# A minibinder on the acidic face of a MafI immunity protein

The surface covered by this binder was mostly helical, with aspartates and glutamates set among tyrosines and aliphatic side chains. It belonged to a MafI family immunity protein from Pseudomonadota.

Target sequence: MFADRIIRFGKKFEGRLNSDLLQGALDYVAYSEENLAFEILCDHICEYDISITDEEYREAVLLILDMGLDLDEGPFKHLLGLKQ

Starting minibinder, 93 residues: NSDDDVDAIVDEYLEILEEVAESGDFEKLEEELDEIAEKIDNPDQKEIFERHAPLMVAAVRRLKALDGAKRFARMVVRLAKRVGKRLRERMKQ

This is the structural model for those sequences.
């Protein structure tokens, strides 16, 4: 179960990512769609070129790997380029 | 519903979302998603589809309110493909 980790990660982007976009991604956590929620969240971060810290990048990579997602897919492969 | 029926349902869902990405006709989106849900006989599959449809409608509305047509269209297509993949997985179990 990754719900708490995804929500805590997502909340770090309040003020950087539009609140409606953040809410739209995190809504999927409540419906037991943790993978979908995290994928959508990262897609929004990449689409809007949101800068992320080294710590945030490391947290995202740990989530990706722990959730069994593919770091080389879609939004995940673009996150490194957003690191400050 | 069979696995082939699920594929047809999800394909219809994807076609509707691609049309909305281009037109912006949200009234049509809600109507057509309701019609798809009515075609689902299996109650577990129906619940899965009905759980996702309102979230998708809300997400598309949020994207439309924020962006120009080009960004909106590509974000809706990516979102639809992710949700469609997940719907296919959930409904075939």
């Amino acid at each position: 179960m990754f719900a708490d980790r995804i929500i805590r990660f997502g909340k770090k982007f309040e003020g950087r990512l539009n609140s409606d976009l953040l809410q739209g991604a995190l809504d999927y956590v409540a419906y037991s769609e943790e993978n979908l929620a995290f994928e959508i969240l990262c897609d929004h971060i990449c689409e809007y070129d949101i800068s992320i810290t080294d710590e945030e990048y490391r947290e995202a990579v740990l989530l990706i790997l722990d959730m069994g997602l593919d770091l080389d897919e879609g939004p995940f492969k673009h996150l490194l380029g957003l690191k400050q | 519903n069979s696995d082939d029926d699920v594929d047809a349902i999800v394909d219809e869902y994807l076609e509707i979302l691609e049309e909305v990405a281009e037109s912006g006709d949200f009234e049509k989106l809600e109507e057509e998603l309701d019609e798809i849900a009515e075609k689902i006989d299996n109650p577990d599959q129906k619940e899965i589809f009905e759980r996702h449809a309102p979230l998708m409608v809300a997400a598309v509305r949020r994207l439309k309110a924020l962006d120009g047509a080009k960004r909106f269209a590509r974000m809706v297509v990516r979102l639809a493909k992710r949700v469609g993949k997940r719907l296919r997985e959930r409904m075939k179990q």

The binder met this surface with helices 3 and 4 and the loop between them. All structures and binding effects described here were predicted by computation, and none was measured. Each mutant was made from, and compared with, the incumbent, the best design up to that point.

## 1. R78I

R78I, in helix 4, sent computed binding sharply down. The arginine had formed salt bridges with target D43 and E47, which a short, uncharged isoleucine cannot do. That loss was a plausible cause, although the mutant could not be placed reliably on the target.

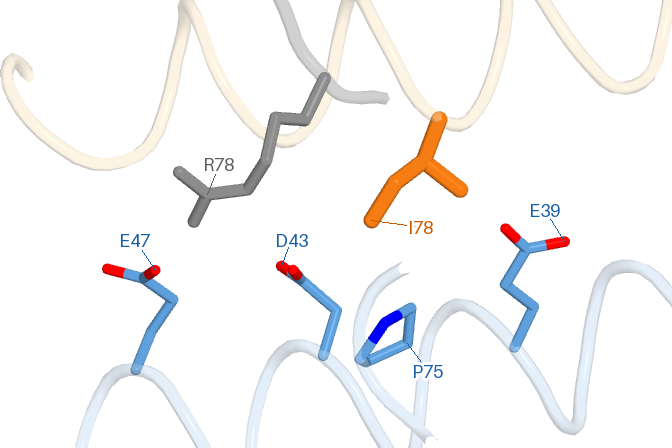
R78I beside target E39, D43, E47 and P75, with the old side chain gray, the new one orange and target residues blue. The close-ups each come from a single predicted structure, whose polar contacts are dashed; the description keeps to bonds found in a majority of the models.

## 2. L63P

The helix 3 mutant L63P ranked far lower. The leucine had only grazed target L21 and H44, so distortion of the helix by proline seemed a likelier cause than lost contacts. No dependable model of the complex emerged.

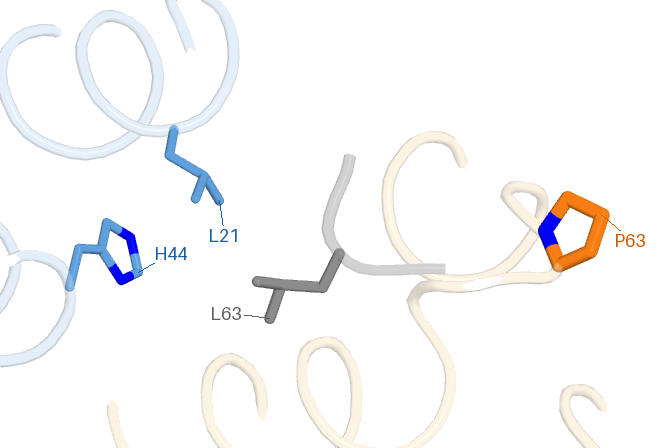
L63P laid onto the earlier design's pose, near target L21 and H44.

## 3. L79P

With L79P, predicted affinity decreased greatly. The leucine had rested against target I40, whereas the mutant's docking was uncertain. Proline lacks a backbone amide hydrogen and probably disturbed helix 4 as well as this nonpolar contact.

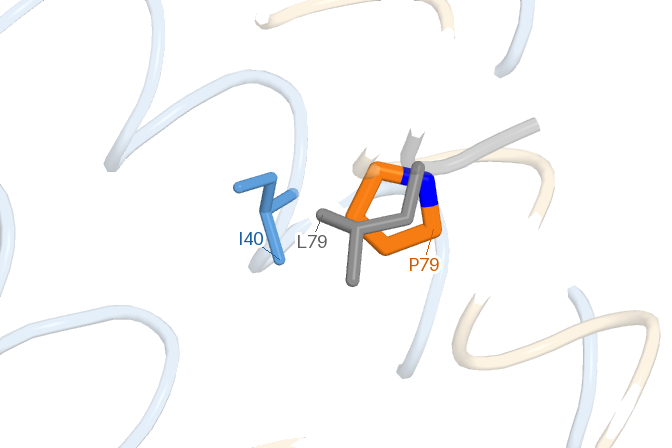
L79P and target I40.

## 4. R62T

With R62T, in helix 3, predicted affinity increased greatly. Arginine had lain against target D20 and G24 and paired with D27; threonine sat against target D20 and L21. Binder H52, L63 and R82 gained packing against target Y28, L21 and E39, respectively, while binder R78 lost its bridge to target D43 and binder R82 left target P75. The smaller residue may have let the helix settle more snugly. This mutant became the incumbent.

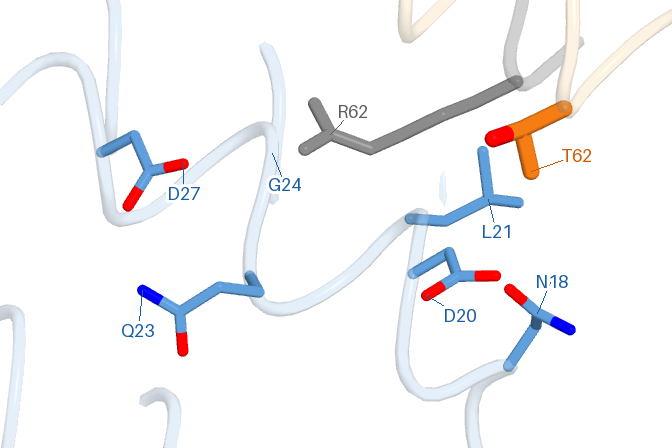
R62T among target N18, D20, L21, Q23, G24 and D27.

## 5. R71Y

Computed binding went steeply down with R71Y, in helix 4. The arginine had covered target E47 and Y48 and formed a salt bridge with the glutamate. Tyrosine merely brushed target E47, apparently replacing neither the charge pairing nor the packing.

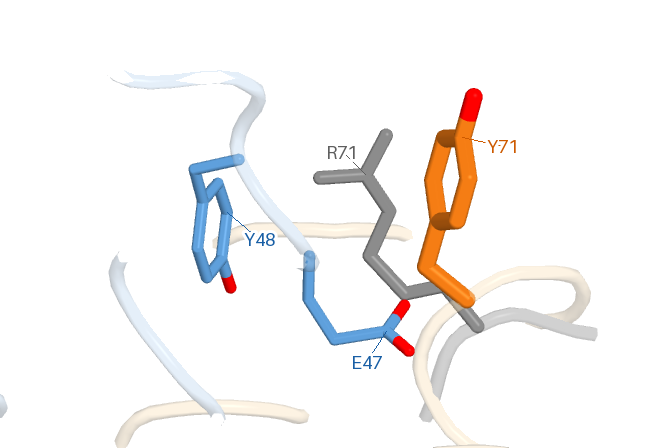
R71Y beside target E47 and Y48.

## 6. H52L

H52L, in helix 3, left the ranking essentially unchanged and was not kept. Leucine preserved the packing against target Y28 and E33 without histidine's hydrogen bond to the latter, and binder R90 lost its hydrogen bond to the backbone of target Y31. Both bonds seemed dispensable while the packing remained.

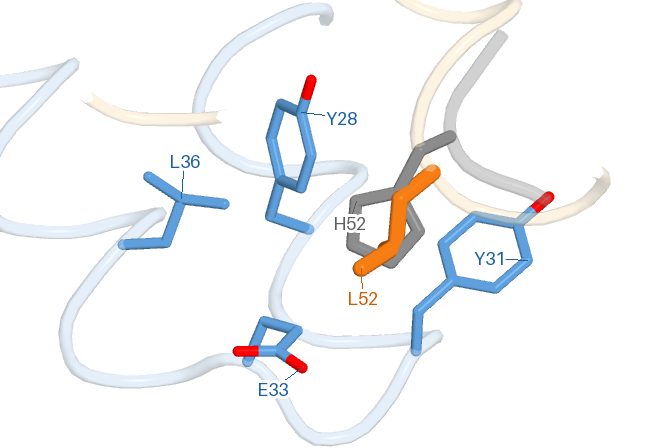
H52L with target Y28, Y31, E33 and L36.

## 7. R82K

The helix 4 replacement R82K decreased predicted affinity. Arginine had both packed against and formed salt bridges with target E39 and D43; lysine retained only the bridge to D43. Since the charge was unchanged, the larger contact surface of arginine probably mattered.

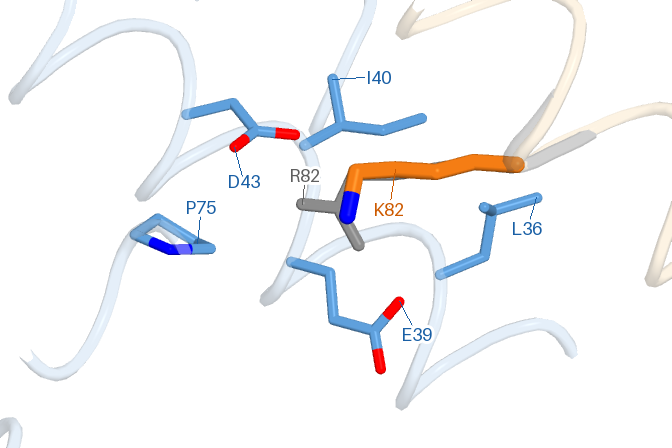
R82K among target L36, E39, I40, D43 and P75.

## 8. D67N

D67N, in the loop between helices 3 and 4, ranked higher and joined R62T in the incumbent. Asparagine kept the hydrogen bond to target Y48 but no longer packed against it. Binder H52 also lost its packing with target Y28, and binder R90 its backbone hydrogen bond with target Y31. These contacts did not explain the gain; removing a negative charge near an acidic surface might.

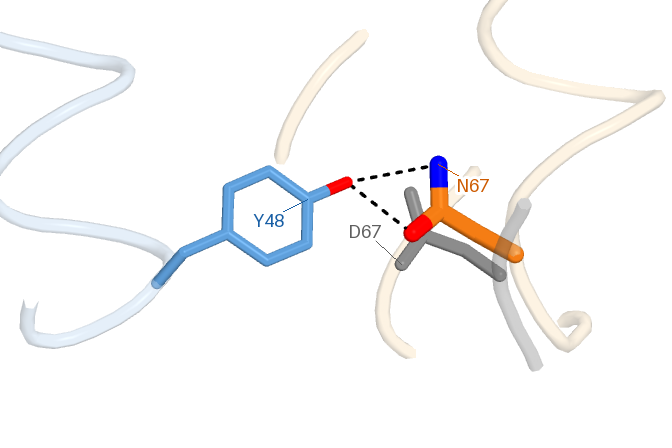
D67N and target Y48.

## 9. I36L

Computed binding held about level with I36L, and the incumbent stayed. Neither isomer made lasting contact with the target from this position in binder helix 2.

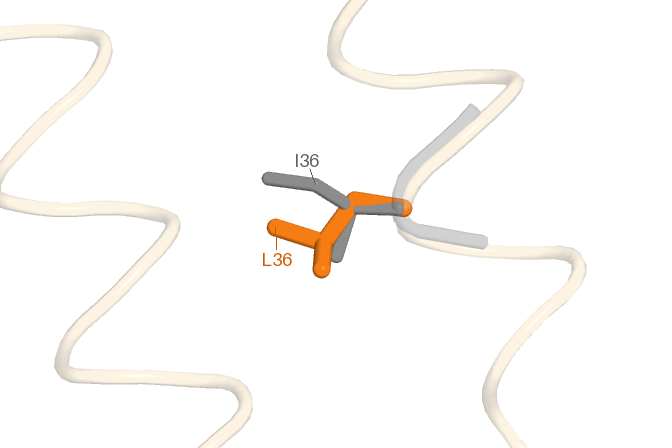
Binder I36L, with no target residue near enough to draw.

## 10. L55F

L55F, in helix 3, ranked lower. Leucine had nestled against target Y28 and Y31; phenylalanine reached D27 as well, but binder H52 lost its hydrogen bond to target E33. As H52L had shed that bond without evident cost, an awkward fit of the larger ring was perhaps responsible.

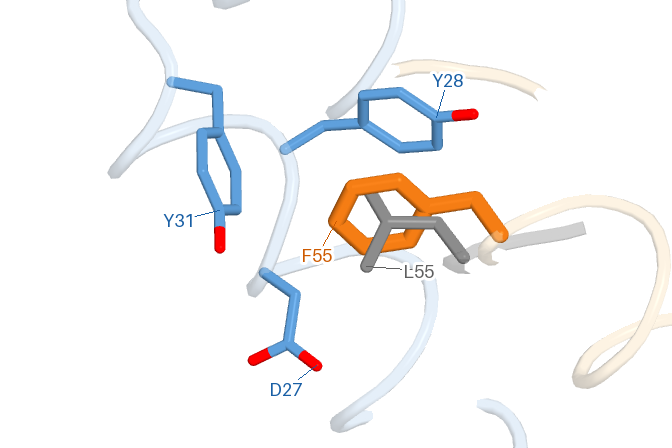
L55F beside target D27, Y28 and Y31.

## 11. L79G

Predicted affinity decreased with L79G. Glycine offered nothing in place of leucine's contact with target I40, and binder R78 stopped packing against target D43. The missing nonpolar surface and glycine's poor helix propensity could both have contributed.

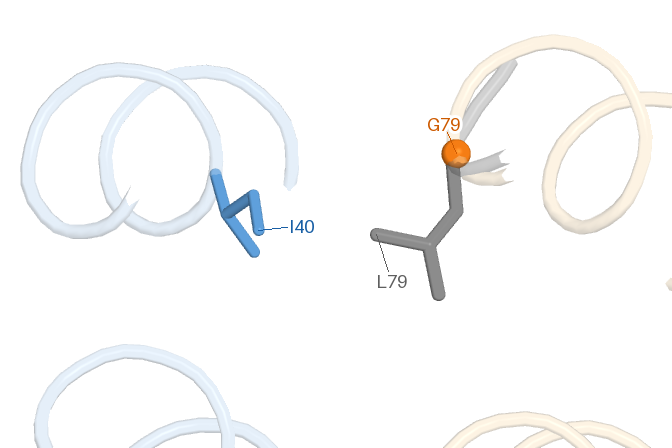
L79G and target I40.

## 12. R78N + R82K + R90A

Together, R78N + R82K + R90A drove computed binding far down. Along helix 4, position 78 exchanged its bridge to target E47 and packing against D43 for a hydrogen bond to D43. Binder K82 held target D43 but not E39, and binder A90 gave up the bridge to target E33. The loss of several charge pairs probably hurt, though their shares could not be separated.

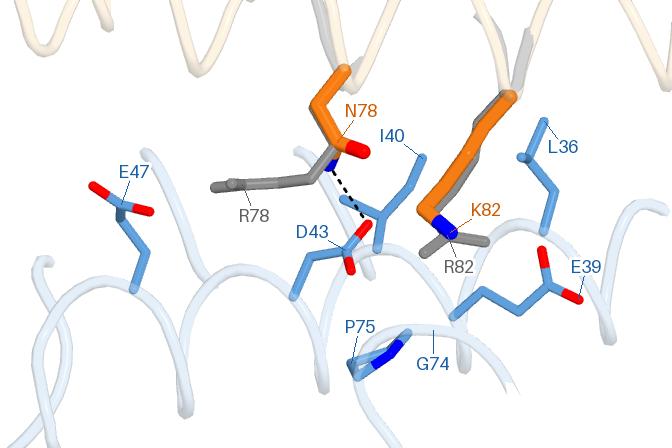
R82K and R78N among target L36, E39, I40, D43, E47, G74 and P75.

## 13. L63H + L66Y + L79V

The mutant L63H + L66Y + L79V ranked far below the incumbent. Binder L63 had contacted target L21, binder L66 target N18 and L21, and binder L79 target I40. Rings and a shorter valine may have fitted these sites poorly, but without a trustworthy complex or separate tests, no single replacement could be blamed.

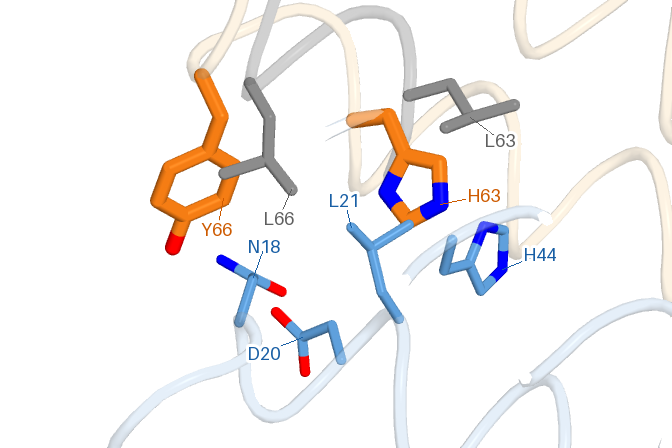
L66Y and L63H near target N18, D20, L21 and H44.

## 14. R82M

R82M made little difference to predicted affinity and was not carried forward. Methionine lost the salt bridges to target E39 and D43 yet packed against both and against I40, while binder R78 lost its packing with target D43. Set beside R82K, this suggested that a long side chain lying across the patch mattered more than charge alone.

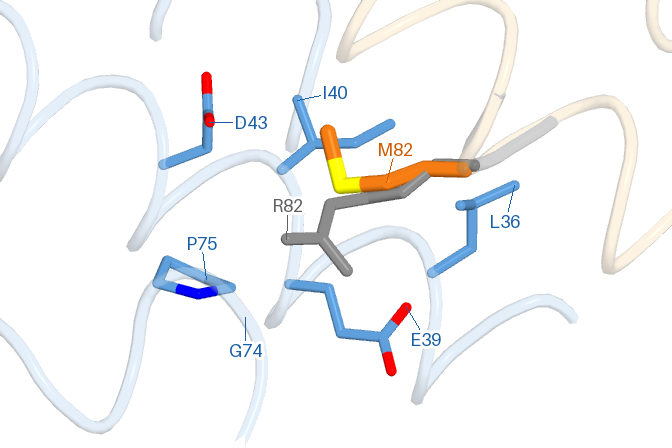
R82M among target L36, E39, I40, D43, G74 and P75.

## 15. L66P + R71E + M91L

A large decrease in predicted affinity followed L66P + R71E + M91L, and the bound arrangement was left unresolved. Proline replaced a helix 3 leucine that had contacted target N18 and L21, and glutamate reversed a charge that had paired with target E47. Either seemed a likelier cause than the change at binder M91, which had no persistent target contact.

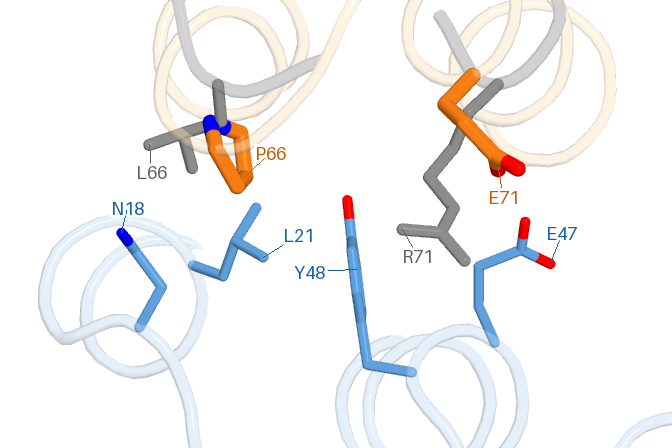
R71E and L66P with target N18, L21, E47 and Y48.

## 16. I36L + R51N + M75Q

Computed binding went up with I36L + R51N + M75Q, and all three entered the incumbent. In helix 4, Q75 kept methionine's packing against target E47 and Y48 and added a hydrogen bond to the tyrosine. In helix 3, N51 lay against target Y31 as arginine had, while binder L36 remained off the interface.

Binder H52 and L55 gained packing with target Y28 and D27, respectively, and binder R71 traded its packing for a hydrogen bond to the backbone of target E47. The new hydrogen bonds were a plausible explanation, but only I36L, which was neutral, had been tested alone.

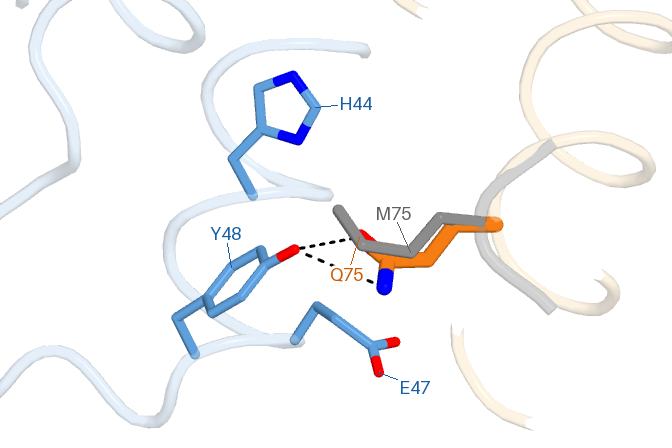
M75Q beside target H44, E47 and Y48.

## 17. L55D

L55D decreased predicted affinity markedly. Leucine had packed against target D27, Y28 and Y31. Aspartate still met both tyrosines and hydrogen-bonded to Y31, but brought a negative charge close to target D27. Repulsion and the cost of stripping water from a carboxylate probably outweighed the added bond.

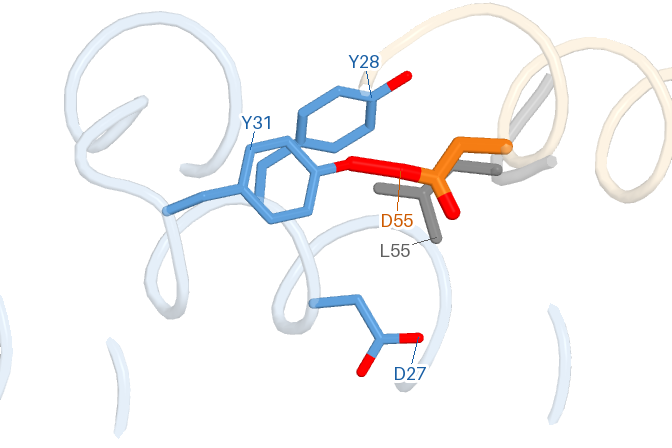
L55D with target D27, Y28 and Y31.

## 18. N51V + H52N + L55I

The helix 3 mutant N51V + H52N + L55I ranked much lower. Valine maintained contact with target Y31, but asparagine lost histidine's hold on target E33 and scarcely reached Y28. Isoleucine kept both tyrosines and lost target D27. Thinner packing along this stretch may have been the cause, with no replacement isolated.

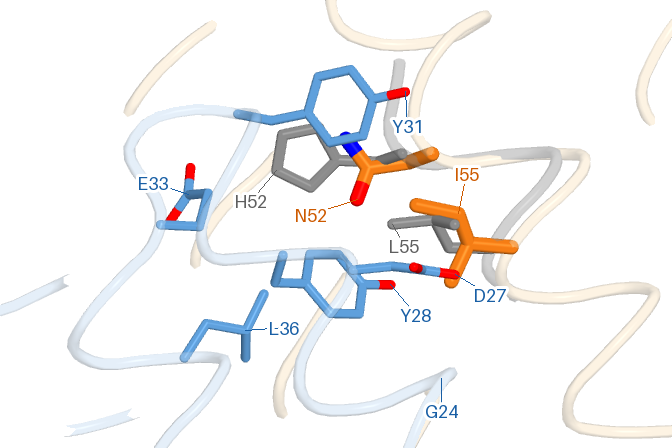
L55I and H52N among target G24, D27, Y28, Y31, E33 and L36.

## The final design and what the target favored

The best design carried I36L + R51N + R62T + D67N + M75Q. It ranked far higher than the start, and its interface was predicted with confidence.

Final sequence: NSDDDVDAIVDEYLEILEEVAESGDFEKLEEELDELAEKIDNPDQKEIFENHAPLMVAAVRTLKALNGAKRFARQVVRLAKRVGKRLRERMKQ

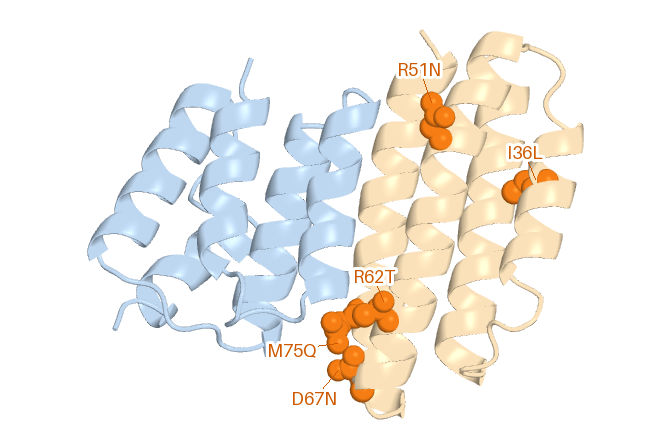
The final complex, with the target pale blue, the binder pale orange and side chains differing from the start as orange spheres.

On binder helix 3, the predictions favored compact, uncharged packing: threonine rather than arginine at 62, with leucines retained at 63 and 66 around target L21, and leucine at 55 against target Y28 and Y31. Histidine or leucine served at binder position 52. Beside target Y48, they favored neutral hydrogen-bonding amides, namely binder N67 and, less certainly, Q75.

On helix 4, they favored arginines at 71 and 78 facing target E47 and D43, leucine at 79 over target I40, and arginine or methionine at 82 across target E39 and D43. Binder R74, R86 and R90 supplied further salt bridges but were not tested singly. The predictions argued against proline in either contact helix, glycine at 79, lysine at 82, and phenylalanine or aspartate at 55.